The target is bacterial arsenate reductase: MTATHCATIYHNPRCGTSRTTLQALQDAGYAPTIIEYLKTPPTRAELASLIAQAGLSVREAVRAKEALYQELKLDDPQVSDDALLDAMIAHPILINRPFVVTGKGVRLCRPADLVKEIL

The starting antibody Fv, with heavy (HC) and light (LC) chains each numbered sequentially, is: VH: QVQLVQSGAEVKKPGSSVKVSCKASGGTDDSWVSHWVRQAPGQGLEWMGIIIAFEGTAYYNQRFKGRVTITADESTSTAYMELSSLRSEDTAVYYCARLVPDESTGRWYDVWGQGTLVTVSS VL: DIVMTQTPLSLSVTPGQPASISCRSSQSFLYSRGNKDLHWYLQKPGQSPQLLIYEVSNRDSGVPDRFSGSGSGTDFTLKISRVEAEDVGVYYCMQRHKITRTFGQGTKLEIK

All structures and binding effects described here are computed predictions, not measurements.

What does LC R96D do in CDR-L3, where the arginine forms a salt bridge with target Glu71 and hydrogen-bonds to the backbone of target Gln70?

Predicted affinity is much higher, and this mutant becomes the working design. LC Asp96 pairs with target Lys73, while HC His35 and HC Val33 engage target Glu71. An acid probably suits the nearby lysine better than another positive charge does.

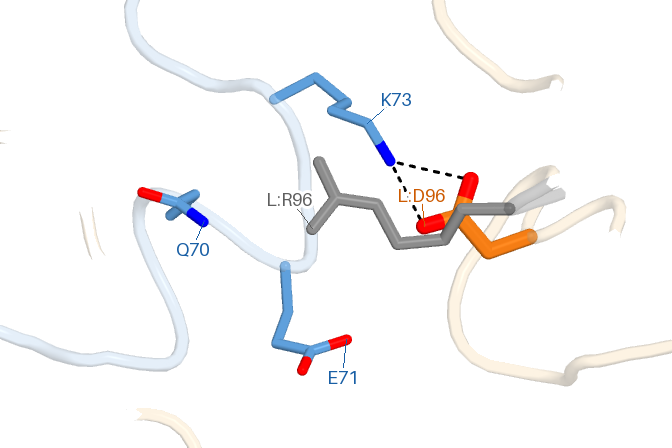
LC R96D is shown with the old side chain gray, the new one orange, and target Gln70, Glu71 and Lys73 blue. Throughout, dashed lines are the polar contacts of just the one model drawn; the discussion ignores those that don't recur across predictions.

HC Phe54 in CDR-H2 rests against target Arg14. How does HC F54L fare?

Predicted affinity is about the same, so the working design stands. The leucine touches target Leu38 and Ile93 instead, apparently an even trade.

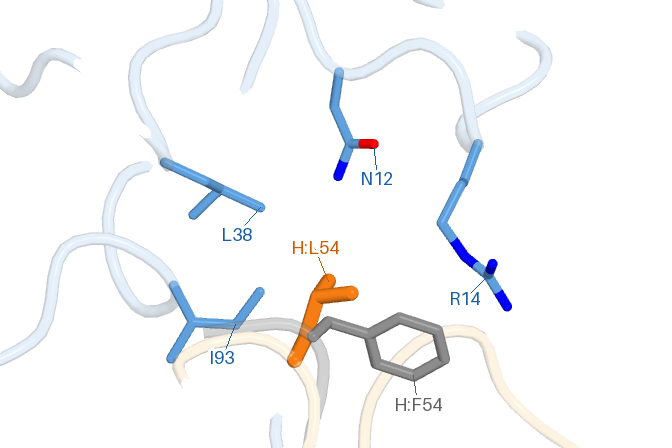
HC F54L is shown with target Arg14, Leu38 and Ile93.

What about HC F54I/LC I99L, which replaces that phenylalanine along with a CDR-L3 isoleucine that only grazes target Leu68 and Leu72?

The pair gives higher predicted affinity, and both mutations join the working design. HC Ile54 meets target Leu38 and Ile93, LC Leu99 lies against target Glu71 and Leu72, and framework HC Glu74 pairs with target Arg14. Closer packing may explain the gain, though neither mutation is tested alone.

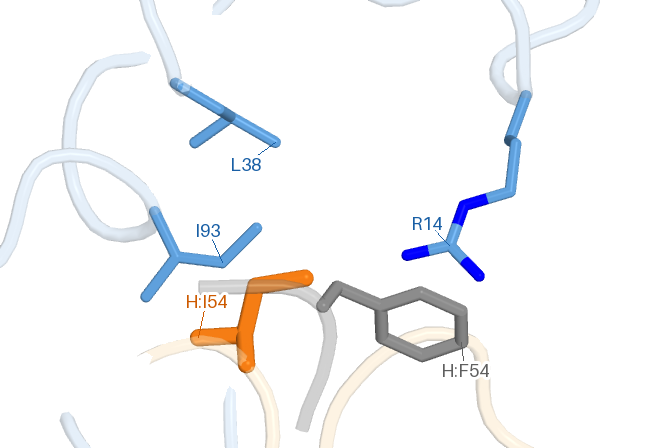
HC F54I appears beside target Arg14, Leu38 and Ile93.

HC Glu55 in CDR-H2 packs against and hydrogen-bonds to target His91, while LC Asp96 pairs with target Lys73. What follows from HC E55L/LC D96L?

Predicted affinity is much lower, and the mutant is dropped. No reliable bound arrangement emerges, so new contacts cannot be described. Leucine can make neither polar interaction, a plausible cause, but each mutation's share is unknown.

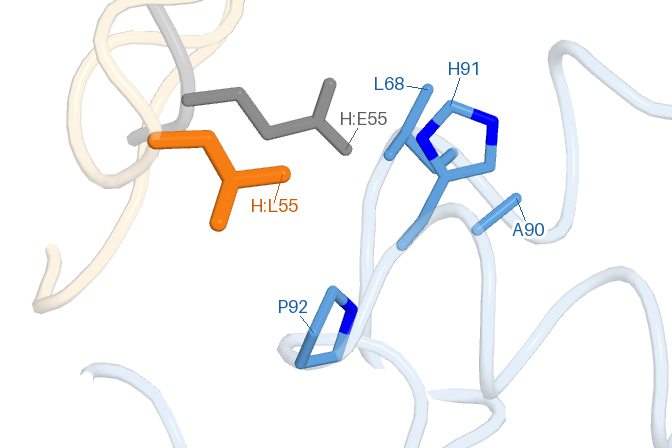
HC E55L is drawn with target Leu68, Ala90, His91 and Pro92.

Neither HC Thr57 in CDR-H2 nor HC Ser104 in CDR-H3 touches the target consistently. What does HC T57V/S104D do?

It leaves predicted affinity essentially unchanged and is not kept. Nearby HC Glu55 and HC Tyr59 gain hydrogen bonds, but the new residues make no lasting contact themselves, which may be why they matter little.

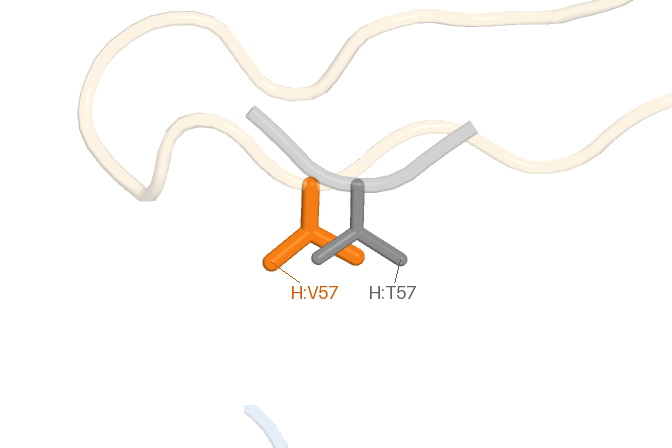
HC T57V is shown, with no target residue near enough to draw.

How does HC E55Y/LC Y31H compare, changing both the partner of target His91 and a CDR-L1 tyrosine lying against target Lys73 and Asp76?

This mutant has much lower predicted affinity and is set aside. HC Tyr55 touches target His91, Pro92 and Ile93 and hydrogen-bonds to the backbone of the last, but the bond to the histidine is gone. LC His31 makes no steady contact. Either loss, or both, could outweigh the new packing.

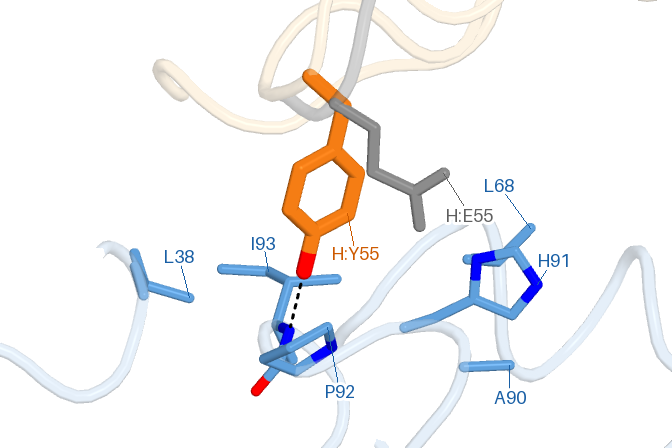
HC E55Y is shown near target His91, Pro92 and Ile93.

LC Ser32 in CDR-L1 hydrogen-bonds to target Asp76 and touches target Gln78. What is the effect of LC S32V?

Predicted affinity holds level, and the serine stays. Valine gives up the hydrogen bonds but still touches target Gln78, while LC Lys36 gains contact with target Lys73. Those bonds seem dispensable, perhaps because water competes for them.

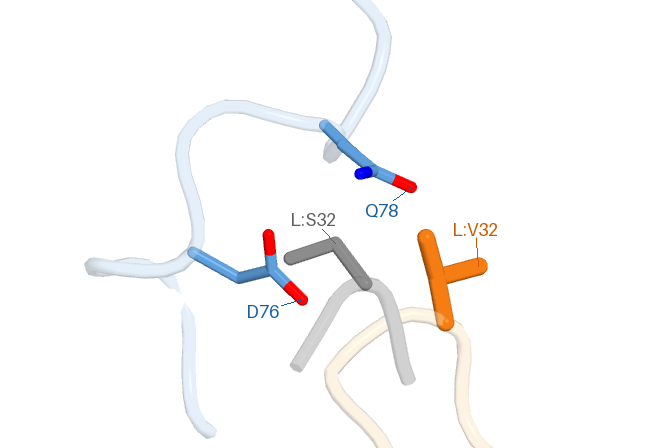
LC S32V is shown with target Asp76 and Gln78, the old binder overlaid on the new pose.

HC Trp108 in CDR-H3 covers target Glu66, Ala67 and Gln70, and LC Asp37 in CDR-L1 forms a salt bridge with target Lys73. Where does HC W108T/LC D37W land?

There is little change in predicted affinity, and neither mutation is adopted. HC Thr108 retains only target Gln70, and LC Trp37 leans on target Lys73. That packing, with new contacts to target Lys65, Ala67 and Leu68 elsewhere, may offset the losses.

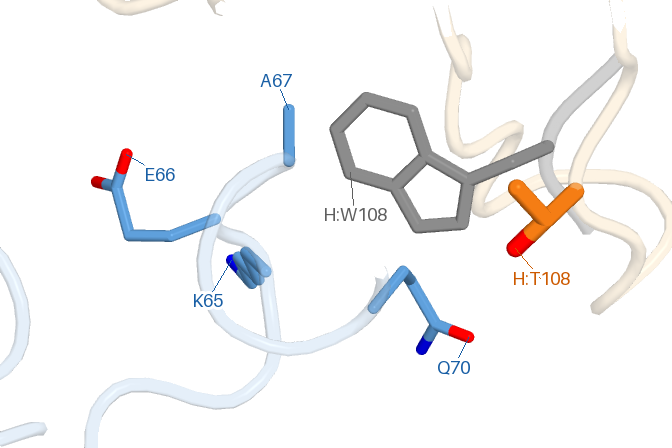
HC W108T appears with target Lys65, Glu66, Ala67 and Gln70.

HC Val33 in CDR-H1 sits against target Glu71, whereas LC Lys98 in CDR-L3 has no steady partner. What happens with HC V33W/LC K98Y?

Predicted affinity is far lower, so the working design remains. The complex cannot be modelled with confidence. Tryptophan may be too bulky for the valine's space, but this pair alone cannot establish that.

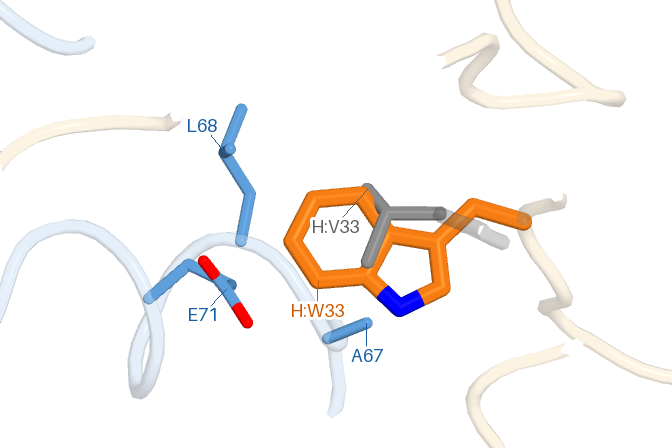
HC V33W is drawn beside target Ala67, Leu68 and Glu71.

What comes of HC P101L, at a CDR-H3 proline with no lasting target contact?

Predicted affinity is higher, and the mutation enters the working design. The leucine reaches target Lys65, and HC Val33 adds contact with target Leu68. Lysine's long hydrocarbon stem probably offers a nonpolar surface, and removing proline may also let the loop adjust.

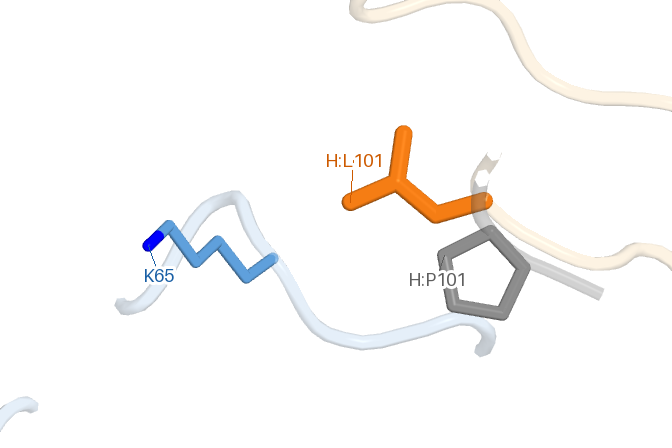
HC P101L is shown with target Lys65.

HC E55D keeps the charge of the glutamate that hydrogen-bonds to target His91, on a side chain one carbon shorter. How does it do?

The result is lower predicted affinity, and glutamate is retained. Aspartate only brushes target Ala90 and His91 and makes no hydrogen bond, suggesting that charge is not enough without reach.

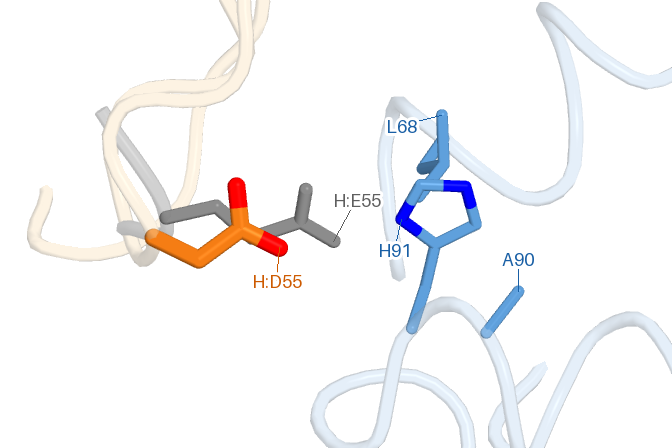
HC E55D appears with target Leu68, Ala90 and His91.

In CDR-L1, LC Phe29 has no steady target contact, while LC Tyr31 rests on target Lys73 and Asp76. What does LC F29L/Y31N bring?

Predicted affinity comes out lower, and the pair is discarded. Neither new residue engages the target consistently, although contacts form elsewhere. Lost tyrosine packing would fit both this mutant and the one containing LC Y31H, but neither isolates it.

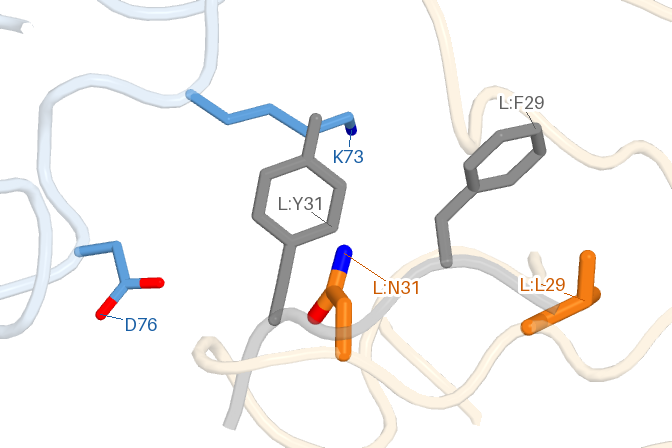
LC F29L/Y31N is shown with target Lys73 and Asp76.

HC Ser31 in CDR-H1 hydrogen-bonds to target Glu66 and touches target Ile93. How does the design respond to HC S31R?

Its predicted affinity is much lower, so serine stays. The arginine forms a salt bridge with target Glu66 and still touches target Ile93, but it also approaches target Arg63 and Arg97. Repulsion between these positive charges likely outweighs the new pairing.

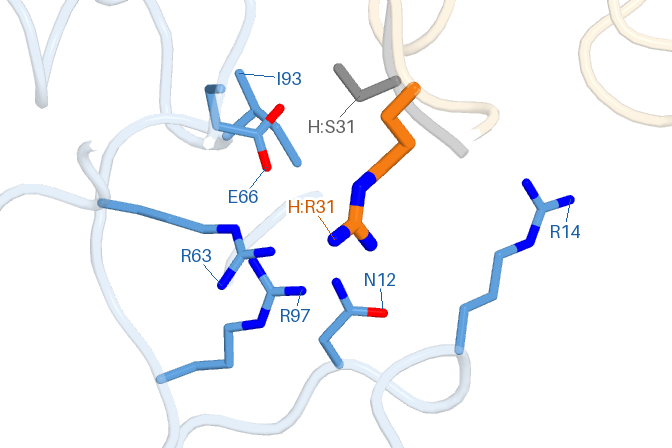
HC S31R is drawn among target Arg63, Glu66, Ile93 and Arg97.

What does LC K98Y do alone, with the lysine now just skimming target Glu71?

Predicted affinity scarcely moves, and the mutation is not carried forward. The tyrosine finds no steady partner. This tolerance points to HC V33W as the likely problem in the earlier pair, although the working design has since changed by a mutation.

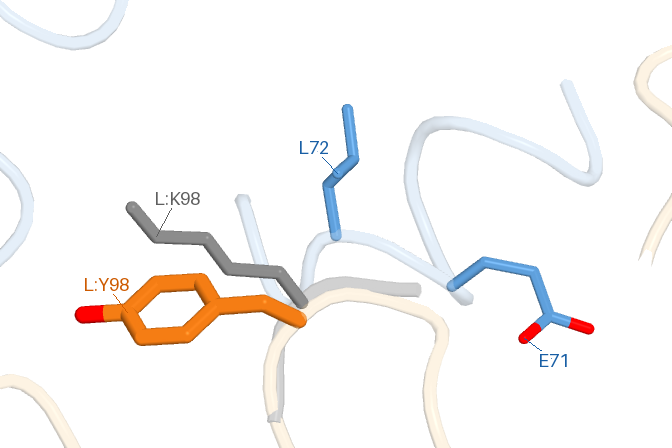
LC K98Y appears with target Glu71 and Leu72.

HC Leu101 lies against target Lys65. What is the outcome of HC L101D?

Predicted affinity is lower, and the working design keeps leucine. Despite the lysine's opposite charge, aspartate forms no salt bridge or other lasting contact. As with proline, the missing nonpolar packing is the likely explanation.

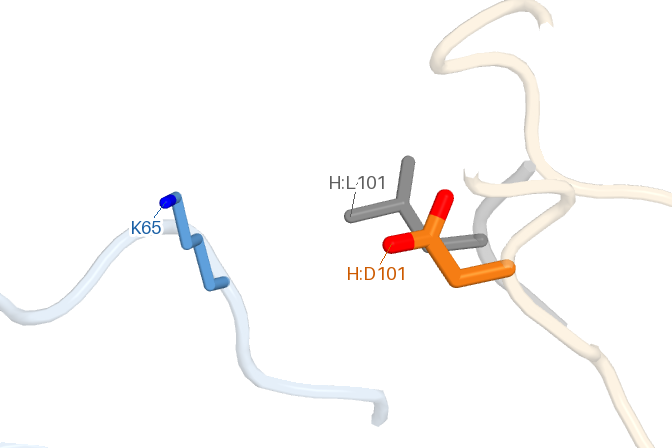
HC L101D is shown beside target Lys65.

The best design overall carries HC F54I/P101L and LC R96D/I99L, and its predicted affinity is much higher than that of the starting antibody: VH: QVQLVQSGAEVKKPGSSVKVSCKASGGTDDSWVSHWVRQAPGQGLEWMGIIIAIEGTAYYNQRFKGRVTITADESTSTAYMELSSLRSEDTAVYYCARLVLDESTGRWYDVWGQGTLVTVSS VL: DIVMTQTPLSLSVTPGQPASISCRSSQSFLYSRGNKDLHWYLQKPGQSPQLLIYEVSNRDSGVPDRFSGSGSGTDFTLKISRVEAEDVGVYYCMQDHKLTRTFGQGTKLEIK

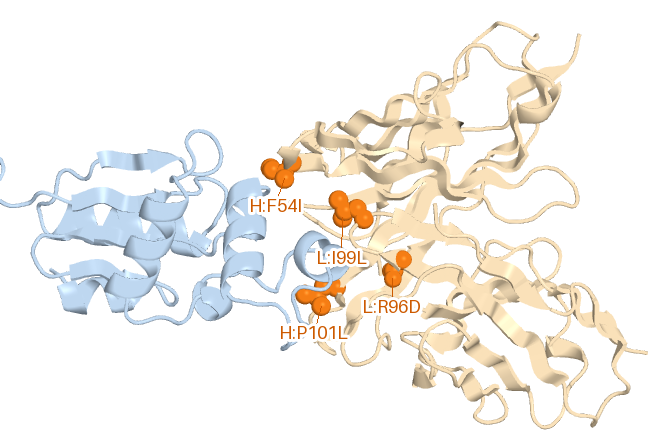
The whole final complex is shown with the target pale blue, the binder pale orange, and side chains that differ from the start as orange spheres.

The predictions favor a binder that matches the mixed charges and nonpolar surfaces of the target from Lys65 to Asp76. The clearest preference is for aspartate over arginine at LC 96, facing target Lys73, while HC His35 and LC Arg101 provide polar partners for target Glu71. Leucine suits HC 101, against target Lys65. HC Ile54 and LC Leu99 are favored as a pair, the first touching target Ile93 and the second target Glu71 and Leu72.

They also favor keeping glutamate at HC 55 to reach target His91 and a small polar residue at HC 31 beside target Glu66. Less certainly, they support a compact side chain at HC 33 and tyrosine at LC 31. The choices they disfavor are positive charge near target Arg63 and Arg97, a shortened acid at HC 55, aspartate at HC 101, and probably bulk at HC 33.